# How a Small Helical Binder Meets PPIL1, Residue by Residue

The target is peptidyl-prolyl cis-trans isomerase-like 1 (PPIL1), a member of the cyclophilin family of proline isomerases. The chain modelled here may be one domain of it.

Target sequence: MSEREEVILDTSMGSIHIELYWDHAPRTCKNFYELAKRGYYDGVSFHRIIADFMIQGGDPTGTGRGGTSIYGERFADEINPGLQHTGAGILSMANAGPNTNGSQFFITLAPTPWLDGKHTIFGRVSDGMNVVKRMGLVKTDANDRLFIVQKILYALNAVDLNKEL

The site combines several surfaces. Strands supply His47, Arg48, Ile49, Ile50, Phe53, Met54, Gln56 and Phe106, a short helix offers Trp114 and Leu115, and loops add mostly polar residues such as Asp52, Arg65, Asn95, His119, Thr140 and Asp141. A binder therefore meets greasy, aromatic ground with charged and polar groups around it.

The binder is an 82-residue helical miniprotein.

Starting binder sequence: GIEDLTPAELARLEIMLRFFKKVAEFDERNGFTSQDALDTGREFFGGNPAMREFLDTLSPDMSLAELARRTQALIDRVVALQ

Here is the predicted structure of the unmutated complex.
């Protein structure tokens, strides 16, 4: 069996291809994949961008307080000690403390080691890191503040192509 | 206190404080509140004991400008210890 599904986030700034770490975070990957497949992420913005740190999205309300999972409102962390926030392009779950995963996720723009053990890492950007970097550089007002609402025009379904069709 | 932190802990704390200051400098006109800033700070930095202690001194009743000012004051103290 080939490596499992990727999800393509087709944003207003371009496509972001995500490789999911099914073996390390199977429940978290299933949640993300199924939400993407159902169109739950369609039209959802990246509502929080912190320059040089990360871009965060996956809240259908766009407020930072919303989102649910396929399992119900919240589900448990899947912390793997072999995975660390070592660089840019790491896909990790946003939360409100231990075991409070819903639908919100972030993509790192740099190493964020203080998040290790606190946020489930469940994938990486496999293509489109230039898009992610551009989203992270959206200009602030004159006071060097970076805050932007960025819409995902669609979250395209993951491609699970059986090469032997 | 922060005076008891190792050099590595101080460096890590400075990085987190500078990112939290960026959060506290978000534009209020987009509906971003001090509660939103504190929630963000606790989510991304509250696992660090020194950050948690600092964030616990702050209140959602403070303005974003006050949050930024208090954060800068702690940055200055951390820098001085390095």
């Amino acid at each position: 069996m080939s490596e499992r599904e990727e999800v393509i986030l087709d944003t207003s700034m371009g496509s972001i291809h995500i490789e999911l770490y099914w073996d390390h975070a199977p429940r978290t990957c299933k949640n993300f994949y199924e939400l993407a497949k159902r169109g739950y992420y369609d039209g959802v913005s990246f509502h929080r961008i912190i320059a040089d740190f990360m871009i965060q999205g996956g809240d259908p309300t766009g407020t930072g307080r919303g989102g649910t999972s396929i399992y119900g409102e919240r589900f448990a962390d899947e912390i793997n000690p072999g995975l660390q926030h070592t660089g840019a392009g790491i896909l990790s779950m946003a939360n409100a403390g231990p075991n409070t995963n819903g639908s919100q996720f972030f993509i790192t723009l740099a190493p964020t080691p203080w998040l290790d053990g606190k946020h489930t890492i469940f994938g990486r950007v496999s293509d489109g890191m230039n898009v992610v970097k551009r989203m992270g550089l959206v200009k602030t007002d004159a006071n060097d503040r970076l805050f932007i609402v960025q819409k995902i025009l669609y979250a395209l379904n993951a491609v699970d192509l059986n090469k032997e069709l | 206190g922060i005076e008891d932190l190792t050099p590595a802990e101080l460096a890590r704390l400075e990085i987190m404080l500078r990112f939290f200051k960026k959060v506290a400098e978000f534009d209020e006109r987009n509906g971003f509140t001090s509660q939103d800033a504190l929630d963000t700070g606790r989510e991304f930095f509250g696992g660090n004991p020194a950050m948690r202690e600092f964030l616990d001194t702050l209140s959602p009743d403070m303005s974003l400008a006050e949050l930024a000012r208090r954060t800068q004051a702690l940055i200055d103290r951390v820098v001085a210890l390095q």

In the starting model, helix 1 of the binder lays Ile15, Met16 and Phe19 against the target's Trp114, while binder Lys22 forms a salt bridge with target Asp52. From helix 2, binder Phe44 sits among target Phe53, Met54, Gln56, Phe106, Leu115 and His119. Binder Asp36 pairs with target Arg65, and binder Glu43 with target Arg48.

Every structure and every verdict below is computed: the outcomes express how good an interface is predicted to look, and no experiment stands behind them. Each candidate is compared with the running best, which changes only when a candidate is predicted to improve on it.

## Helix 1 beside Trp114

The first candidate carries Arg12Met, on helix 1 of the binder. The arginine makes only slight contact with the target's Pro113. The mutation is predicted to be helpful, and it joins the running best. Met12 now rests against target Pro113 and Trp114. A likely reason is that an uncharged, hydrophobic side chain suits this greasy patch better than a charged one.

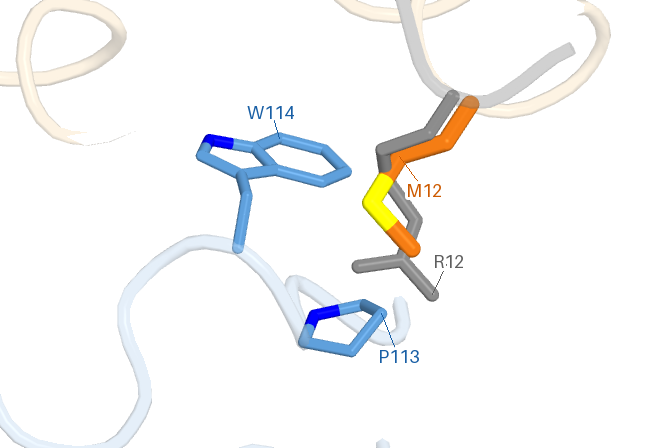
Arg12Met, with the old side chain in gray, the new one in orange and target residues Pro113 and Trp114 in blue. Only one of the repeated predictions is pictured each time, with dashes for its possible hydrogen bonds; some don't hold up in repeat predictions, and the text doesn't count them.

The next candidate combines Phe19Leu with Asp61Ser. Binder Phe19 lies one helix turn or so further along, against target Asp52, Phe53 and Trp114; binder Asp61, in a loop, has no steady contact with the target. Together they bring a predicted gain, and both are carried forward. Leu19 keeps Phe53 and Trp114 but gives up Asp52, and Ser61 still touches nothing on the target. The contacts do not explain the improvement, nor can it be assigned to either mutation.

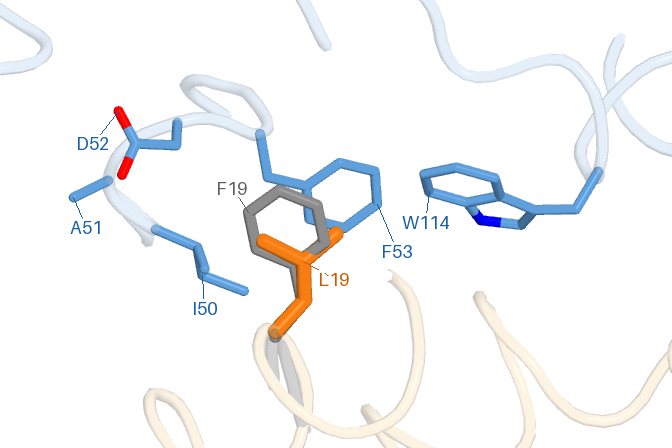
Phe19Leu beside target residues Asp52, Phe53 and Trp114.

## Helix 2 over the strands

Here Thr40Pro and Phe44Val arrive together, both on helix 2. Binder Thr40 hydrogen-bonds to target Arg48 and lies against it. Binder Phe44 fills a space between target Phe53, Met54, Phe106, Leu115 and His119, and its backbone hydrogen-bonds to Trp114. Predicted binding is greatly reduced, so the running best stands. The model does not settle on a reliable placement, which leaves no new contacts to read. Proline is a poor fit inside most helices and valine is smaller than phenylalanine; either could contribute, but the pair does not separate them.

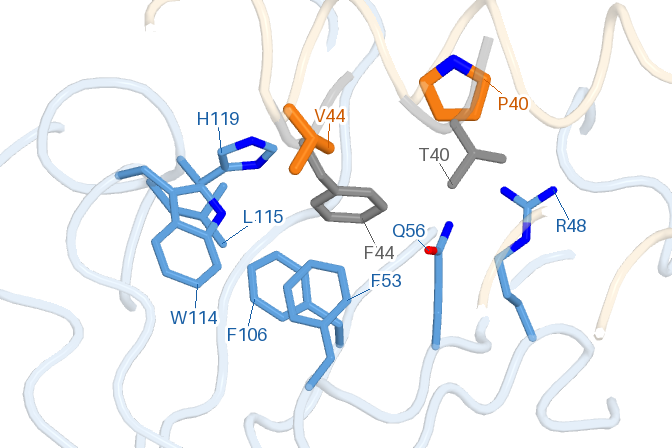
Thr40Pro and Phe44Val, with target residues Arg48, Phe53, Phe106, Leu115 and His119.

Glu43Tyr changes the neighbouring position. Binder Glu43 forms a salt bridge with target Arg48, and its side chain hydrogen-bonds to the backbone of target Asn95, which it also touches. This mutation is predicted to diminish binding severely and is set aside. Tyr43 retains the hydrogen bond and the contact with Asn95, and adds His119, but the salt bridge disappears. Elsewhere, binder Phe44 loses Phe106 and His119 while touching Arg48, binder Lys22 loses its hydrogen bond to the backbone of Ala51, and binder Met12 gains Pro113. The bulk of tyrosine may be disturbing the well-placed Phe44 next door.

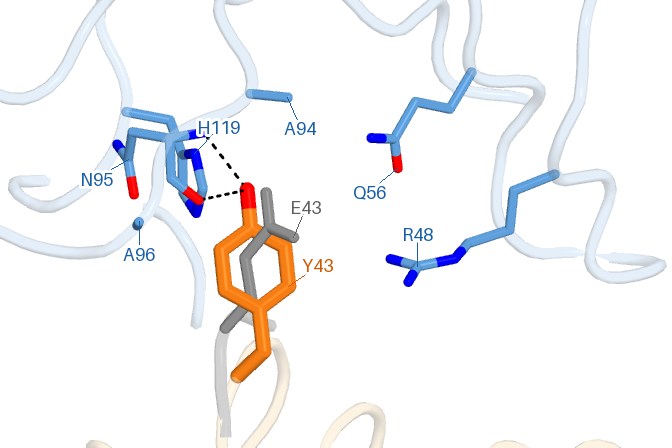
Glu43Tyr near target residues Arg48, Asn95 and His119.

## The turn after helix 1

This candidate pairs Gly31Ala with Thr40Gln. Binder Gly31 sits in the loop following helix 1, without steady target contact; binder Thr40 again starts with its hydrogen bond to, and contact with, target Arg48. The pair is predicted to be very harmful, and neither mutation is kept. Once more the model gives no dependable placement, so the contacts cannot say which change matters, or why.

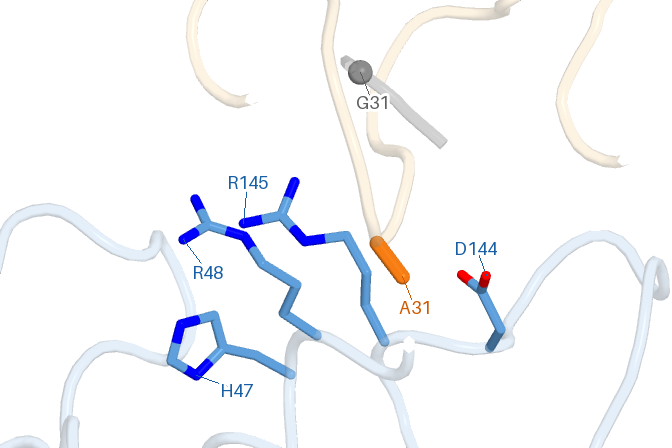
Gly31Ala, laid onto the earlier design's pose, with target residues His47, Arg48, Asp144 and Arg145.

Gly31Glu puts a different residue at the same loop position, this time alone. As before, the glycine touches nothing on the target. A large predicted loss follows, and the glycine stays. Glu31 makes no steady target contact either, yet the whole binder shifts: Met16 leaves Trp114, and Leu19 trades Phe53 and Trp114 for Ile50, while Ile15 picks up Phe53. Glycine can adopt backbone shapes that other residues resist, so a side chain here may upset the turn.

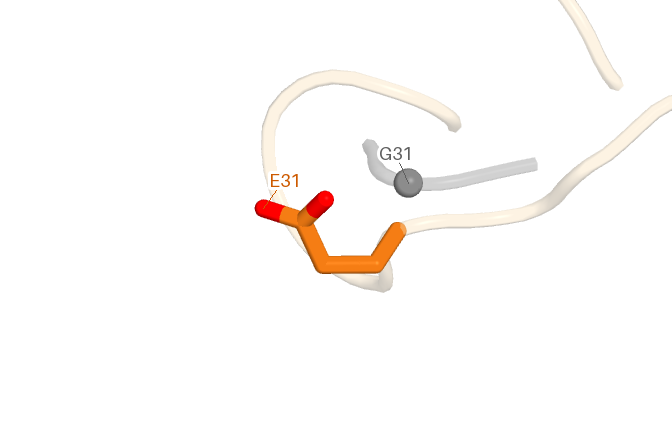
Gly31Glu in the binder's loop, with no target residue close enough to be drawn.

## A loop facing away from the target

Pro60Ala lies in the loop that already holds Ser61. Binder Pro60 has no steady contact with the target. The mutation is predicted to boost binding strongly, and it enters the running best. Ala60 makes no target contact itself. The visible change is on helix 1, where binder Phe26 now also lies against target His47, Arg48 and Ile49. The effect appears indirect, and the contacts do not show how it travels from the loop to the interface.

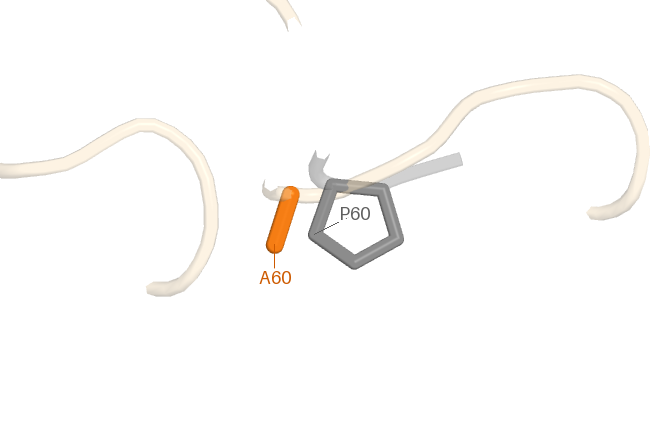
Pro60Ala in the binder's loop, with no target residue close enough to be drawn.

## The end of helix 1 and its neighbour on helix 2

Asp27Ile alters a residue near the end of helix 1. In the running best, binder Asp27 forms a salt bridge with target Arg48. Predicted binding is reduced, and the aspartate is retained. Ile27 has no steady target contact. Binder Lys22 also loses its hydrogen bond to the Ala51 backbone, Asn30 its contact with Asp141, and Phe32 its contact with His47; Phe44 gains Gln56. An uncharged side chain cannot replace the salt bridge, which probably accounts for part of the loss.

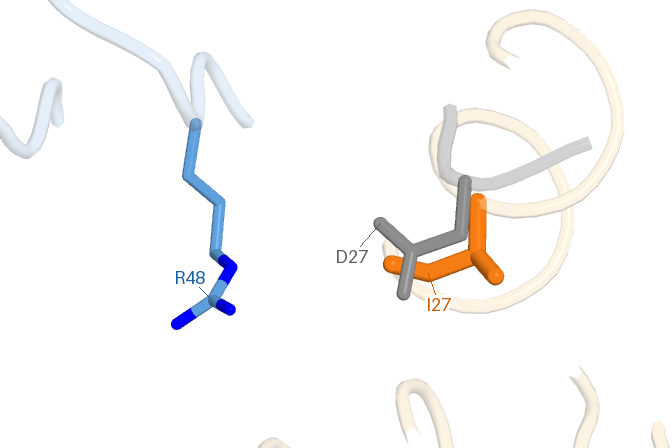
Asp27Ile beside target residue Arg48.

Next, Phe26Tyr is joined by Phe44Leu. Binder Phe26 touches target His47, Arg48, Ile49 and Ile50, and binder Phe44 still occupies its space between Phe53, Met54, Phe106, Leu115 and His119. The double mutant is predicted to be far weaker, and the running best does not change. Tyr26 reaches only Thr140. Leu44 keeps Phe53, Met54 and its backbone hydrogen bond to Trp114, but loses the rest. The binder also shifts: Asn30 loses its hydrogen bond to Thr140 and its contact with Asp141, and the salt bridge to Arg48 passes from Asp27 to Glu43. Leucine lacks the aromatic ring that phenylalanine offers, though the tyrosine may be equally to blame.

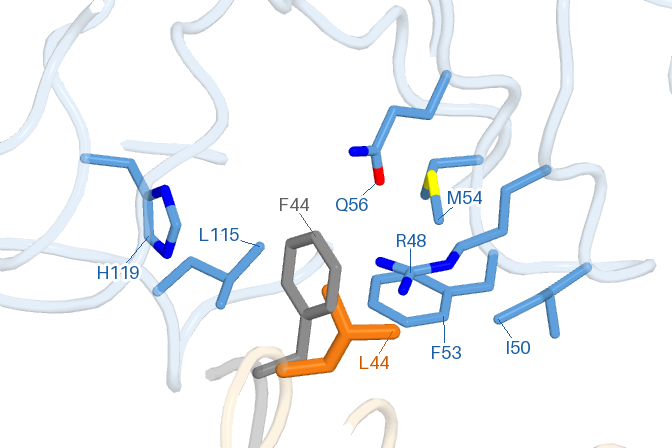
Phe44Leu among target residues Phe53, Met54, Leu115 and His119.

## Residues without target contact

Thr6Ser is a small change in a binder loop, at a residue with no steady target contact. Predicted binding is unchanged, and the threonine remains. Ser6 makes no target contact either. The two residues are both small and polar, so a neutral result is unsurprising.

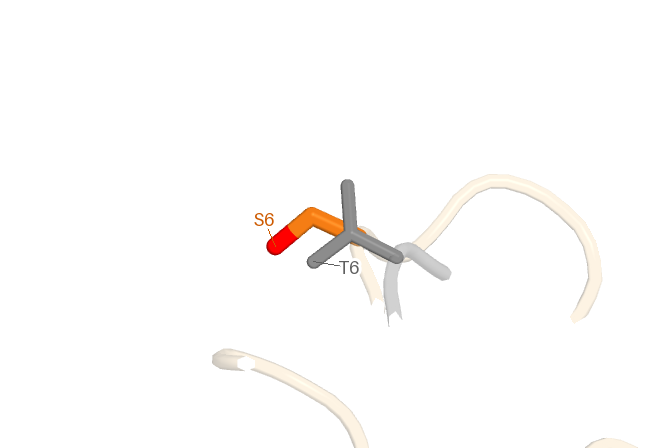
Thr6Ser, with no target residue close enough to be drawn.

Asn48Asp and Leu74Glu come together, the first in a loop and the second on helix 4. Neither original residue has steady contact with the target. Even so, the pair is predicted to be strongly harmful and is dropped. The new residues touch nothing on the target, but the binder shifts: Met16 loses Trp114, Leu19 loses both Phe53 and Trp114, Ile15 gains Phe53 and Phe26 gains Phe147. Both mutations add negative charge, which may disturb the binder's own structure; which one matters more is unresolved.

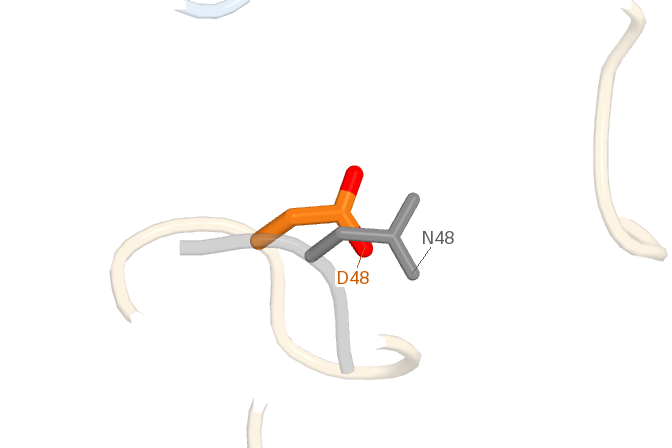
Asn48Asp in the binder's loop, with no target residue close enough to be drawn.

## Helix 1 over the strands

Val23Tyr enlarges a side chain in the middle of helix 1. Binder Val23 lies against target Ile50. The mutation is predicted to be harmful, and valine keeps its place. This happens although Tyr23 touches more of the target: Arg48, Ile50, Phe53 and Met54. Binder Phe32 also gains Arg48, while Phe44 loses Met54 and Asn30 loses Asp141. The larger ring may crowd its surroundings, so added contact is not automatically added value.

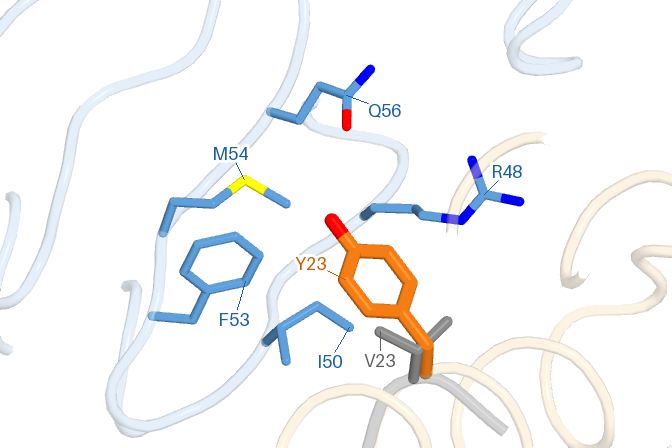
Val23Tyr over target residues Arg48, Ile50, Phe53 and Met54.

Arg29Phe is combined with Phe44Ala. Binder Arg29, near the end of helix 1, only grazes target Lys139, Thr140, Asp141 and Ala142; binder Phe44 holds the same aromatic and hydrophobic contacts as before. A large predicted loss results, and neither change is adopted. Phe29 settles on Ala142. Ala44 retains only Phe53 and the backbone hydrogen bond to Trp114. Binder Phe26 loses His47, Arg48 and Ile49, despite new contacts from Met12 to Pro113 and Leu19 to Asp52, and a salt bridge from Glu43 to Arg48. Alanine is probably too small to fill phenylalanine's space, but the share due to Phe29 is unknown.

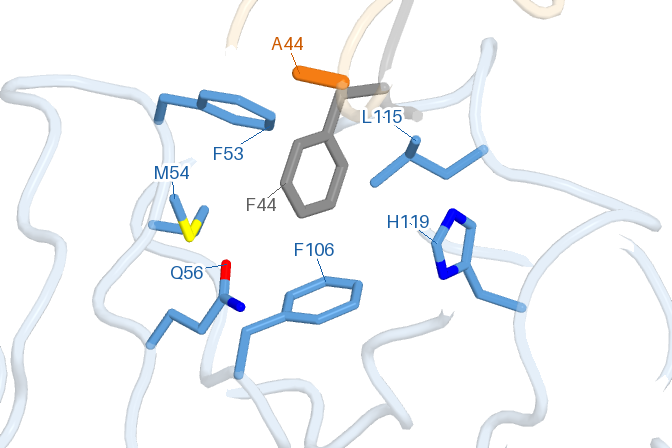
Phe44Ala among target residues Phe53, Met54, Phe106, Leu115 and His119.

## Helix 2 at Asn95, and helix 3

Glu43Asn returns to the position beside Phe44. In the running best, binder Glu43 hydrogen-bonds through its side chain to the backbone of target Asn95 and touches Asn95 and His119. The swap is predicted to be harmless, with no real gain, so glutamate stays. Asn43 preserves the side-chain hydrogen bond, lies against Asn95 and Ala96, and has a backbone hydrogen bond to His119. Met12 gains Pro113 and Phe44 gains Gln56. A compact polar side chain seems able to do glutamate's work here.

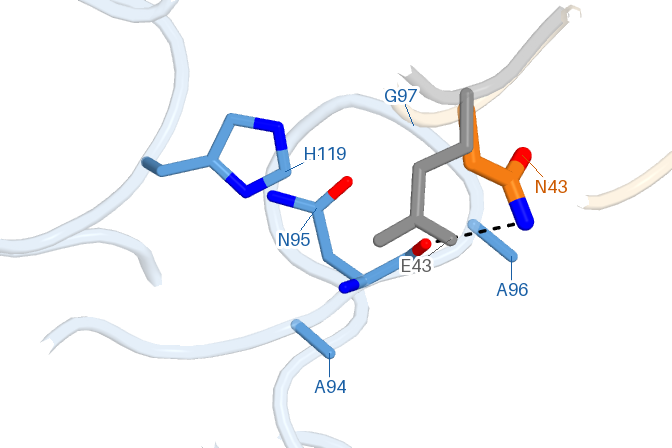
Glu43Asn near target residues Asn95, Ala96 and His119.

Asp56Glu sits on helix 3, where the binder's aspartate has no steady target contact. Predicted binding holds level, and the original residue is kept. Glu56 does not reach the target, though binder Lys22 gains contact with Ile50. Since the negative charge is preserved, little disturbance would be expected.

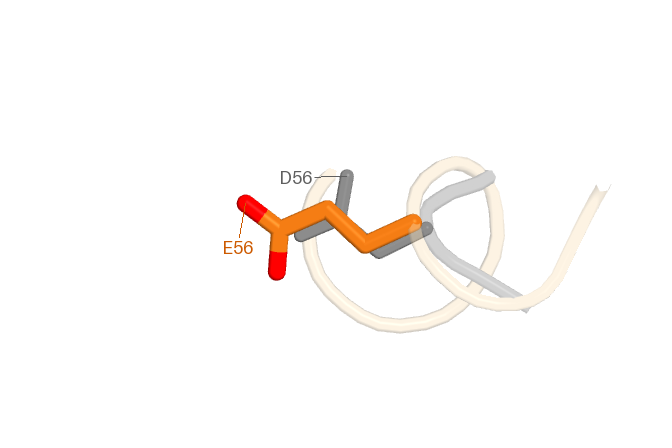
Asp56Glu on helix 3, with no target residue close enough to be drawn.

## Asp27 and Phe44

Asp27Phe replaces the helix 1 aspartate whose salt bridge engages target Arg48. The result is a predicted loss, and the aspartate survives. Phe27 does lie against Arg48, and binder Glu43 takes up a salt bridge with that arginine, while Leu19 gains Asp52. Against this, Lys22 loses its hydrogen bond to the Ala51 backbone, Asn30 loses Asp141 and Phe32 loses His47. Contact without the aspartate's charge appears to be a poor exchange.

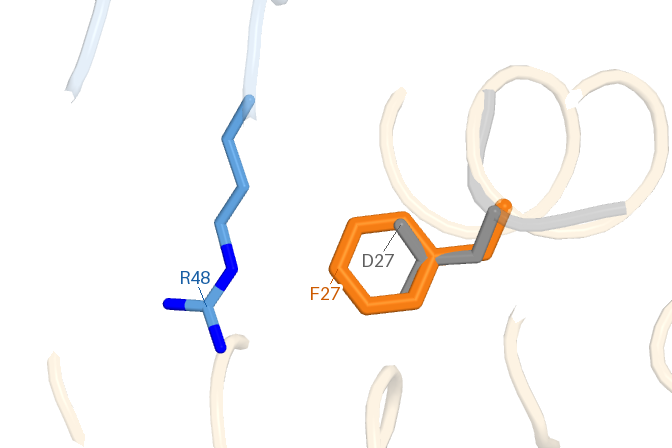
Asp27Phe against target residue Arg48.

Leu19Met and Phe44Tyr form another pair. Binder Leu19 touches target Phe53 and Trp114, and binder Phe44 has its usual surroundings. Together they are predicted to weaken binding, so both original residues remain. Met19 makes the same contacts as leucine. Tyr44 keeps all of phenylalanine's and adds Gln56, including a hydrogen bond; the only listed loss is Asn30's contact with Asp141. The contacts therefore do not explain the result, and the two mutations cannot be told apart.

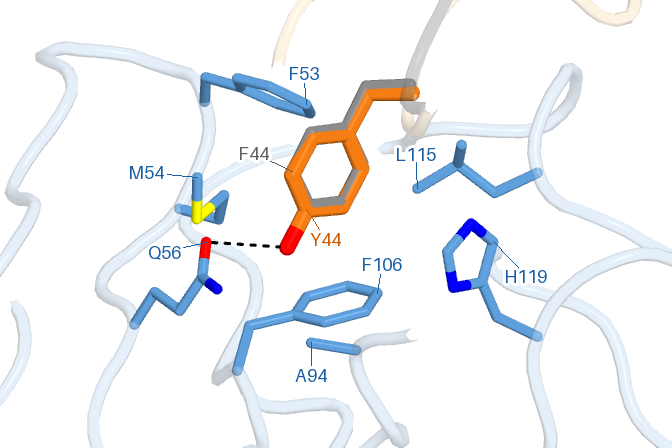
Phe44Tyr among target residues Phe53, Gln56, Phe106, Leu115 and His119.

## The resulting complex

The overall best design carries Arg12Met, Phe19Leu, Pro60Ala and Asp61Ser. Its predicted binding is far better than that of the starting design.

Final binder sequence: GIEDLTPAELAMLEIMLRLFKKVAEFDERNGFTSQDALDTGREFFGGNPAMREFLDTLSASMSLAELARRTQALIDRVVALQ

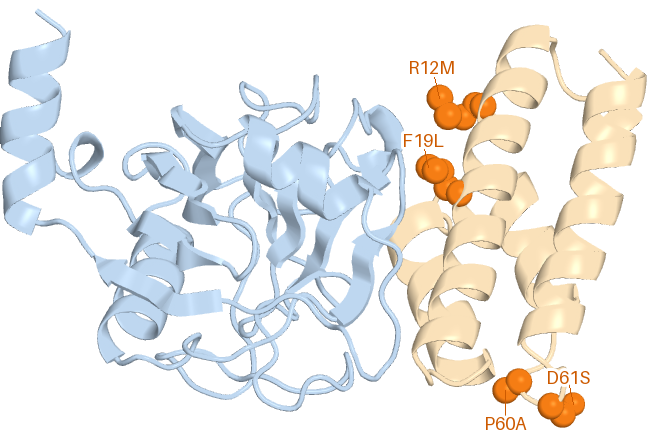
The whole final complex, with the target in pale blue, the binder in pale orange and the side chains that differ from the start as orange spheres.

## What this target wants from a binder

Beside target Trp114 and Phe53, the predictions favor hydrophobic side chains from helix 1. Methionine at position 12 is supported by a mutation made alone. Leucine at 19 is less certain, because it arrived with Ser61. Ile15 and Met16 fit the same pattern but were never varied. At 23, compact valine is preferred to tyrosine.

On helix 2, Phe44 looks like the central anchor, filling the space lined by target Phe53, Met54, Phe106, Leu115 and His119. Valine, leucine, alanine and tyrosine all accompany predicted losses there, but always with a second mutation, so the case is strong rather than proven. Phe26 is likewise best kept, with similar doubt.

Near target Arg48, the predictions favor an acidic residue at 27: both uncharged replacements, each made alone, do worse. Position 43 wants a polar side chain that can hydrogen-bond to the Asn95 backbone; glutamate and asparagine serve equally, while bulky tyrosine should be avoided. Thr40 is the safer choice, though its replacements were never isolated. Lys22, Asn30 and Asp36 make suitable polar or charged contacts but remain untested.

Finally, the binder's own framework matters. Keep glycine at 31, favor alanine at 60, and avoid adding acidic residues at 48 and 74 together. Extra contacts alone are a poor guide: the predictions favor side chains that match the local chemistry without displacing their neighbours.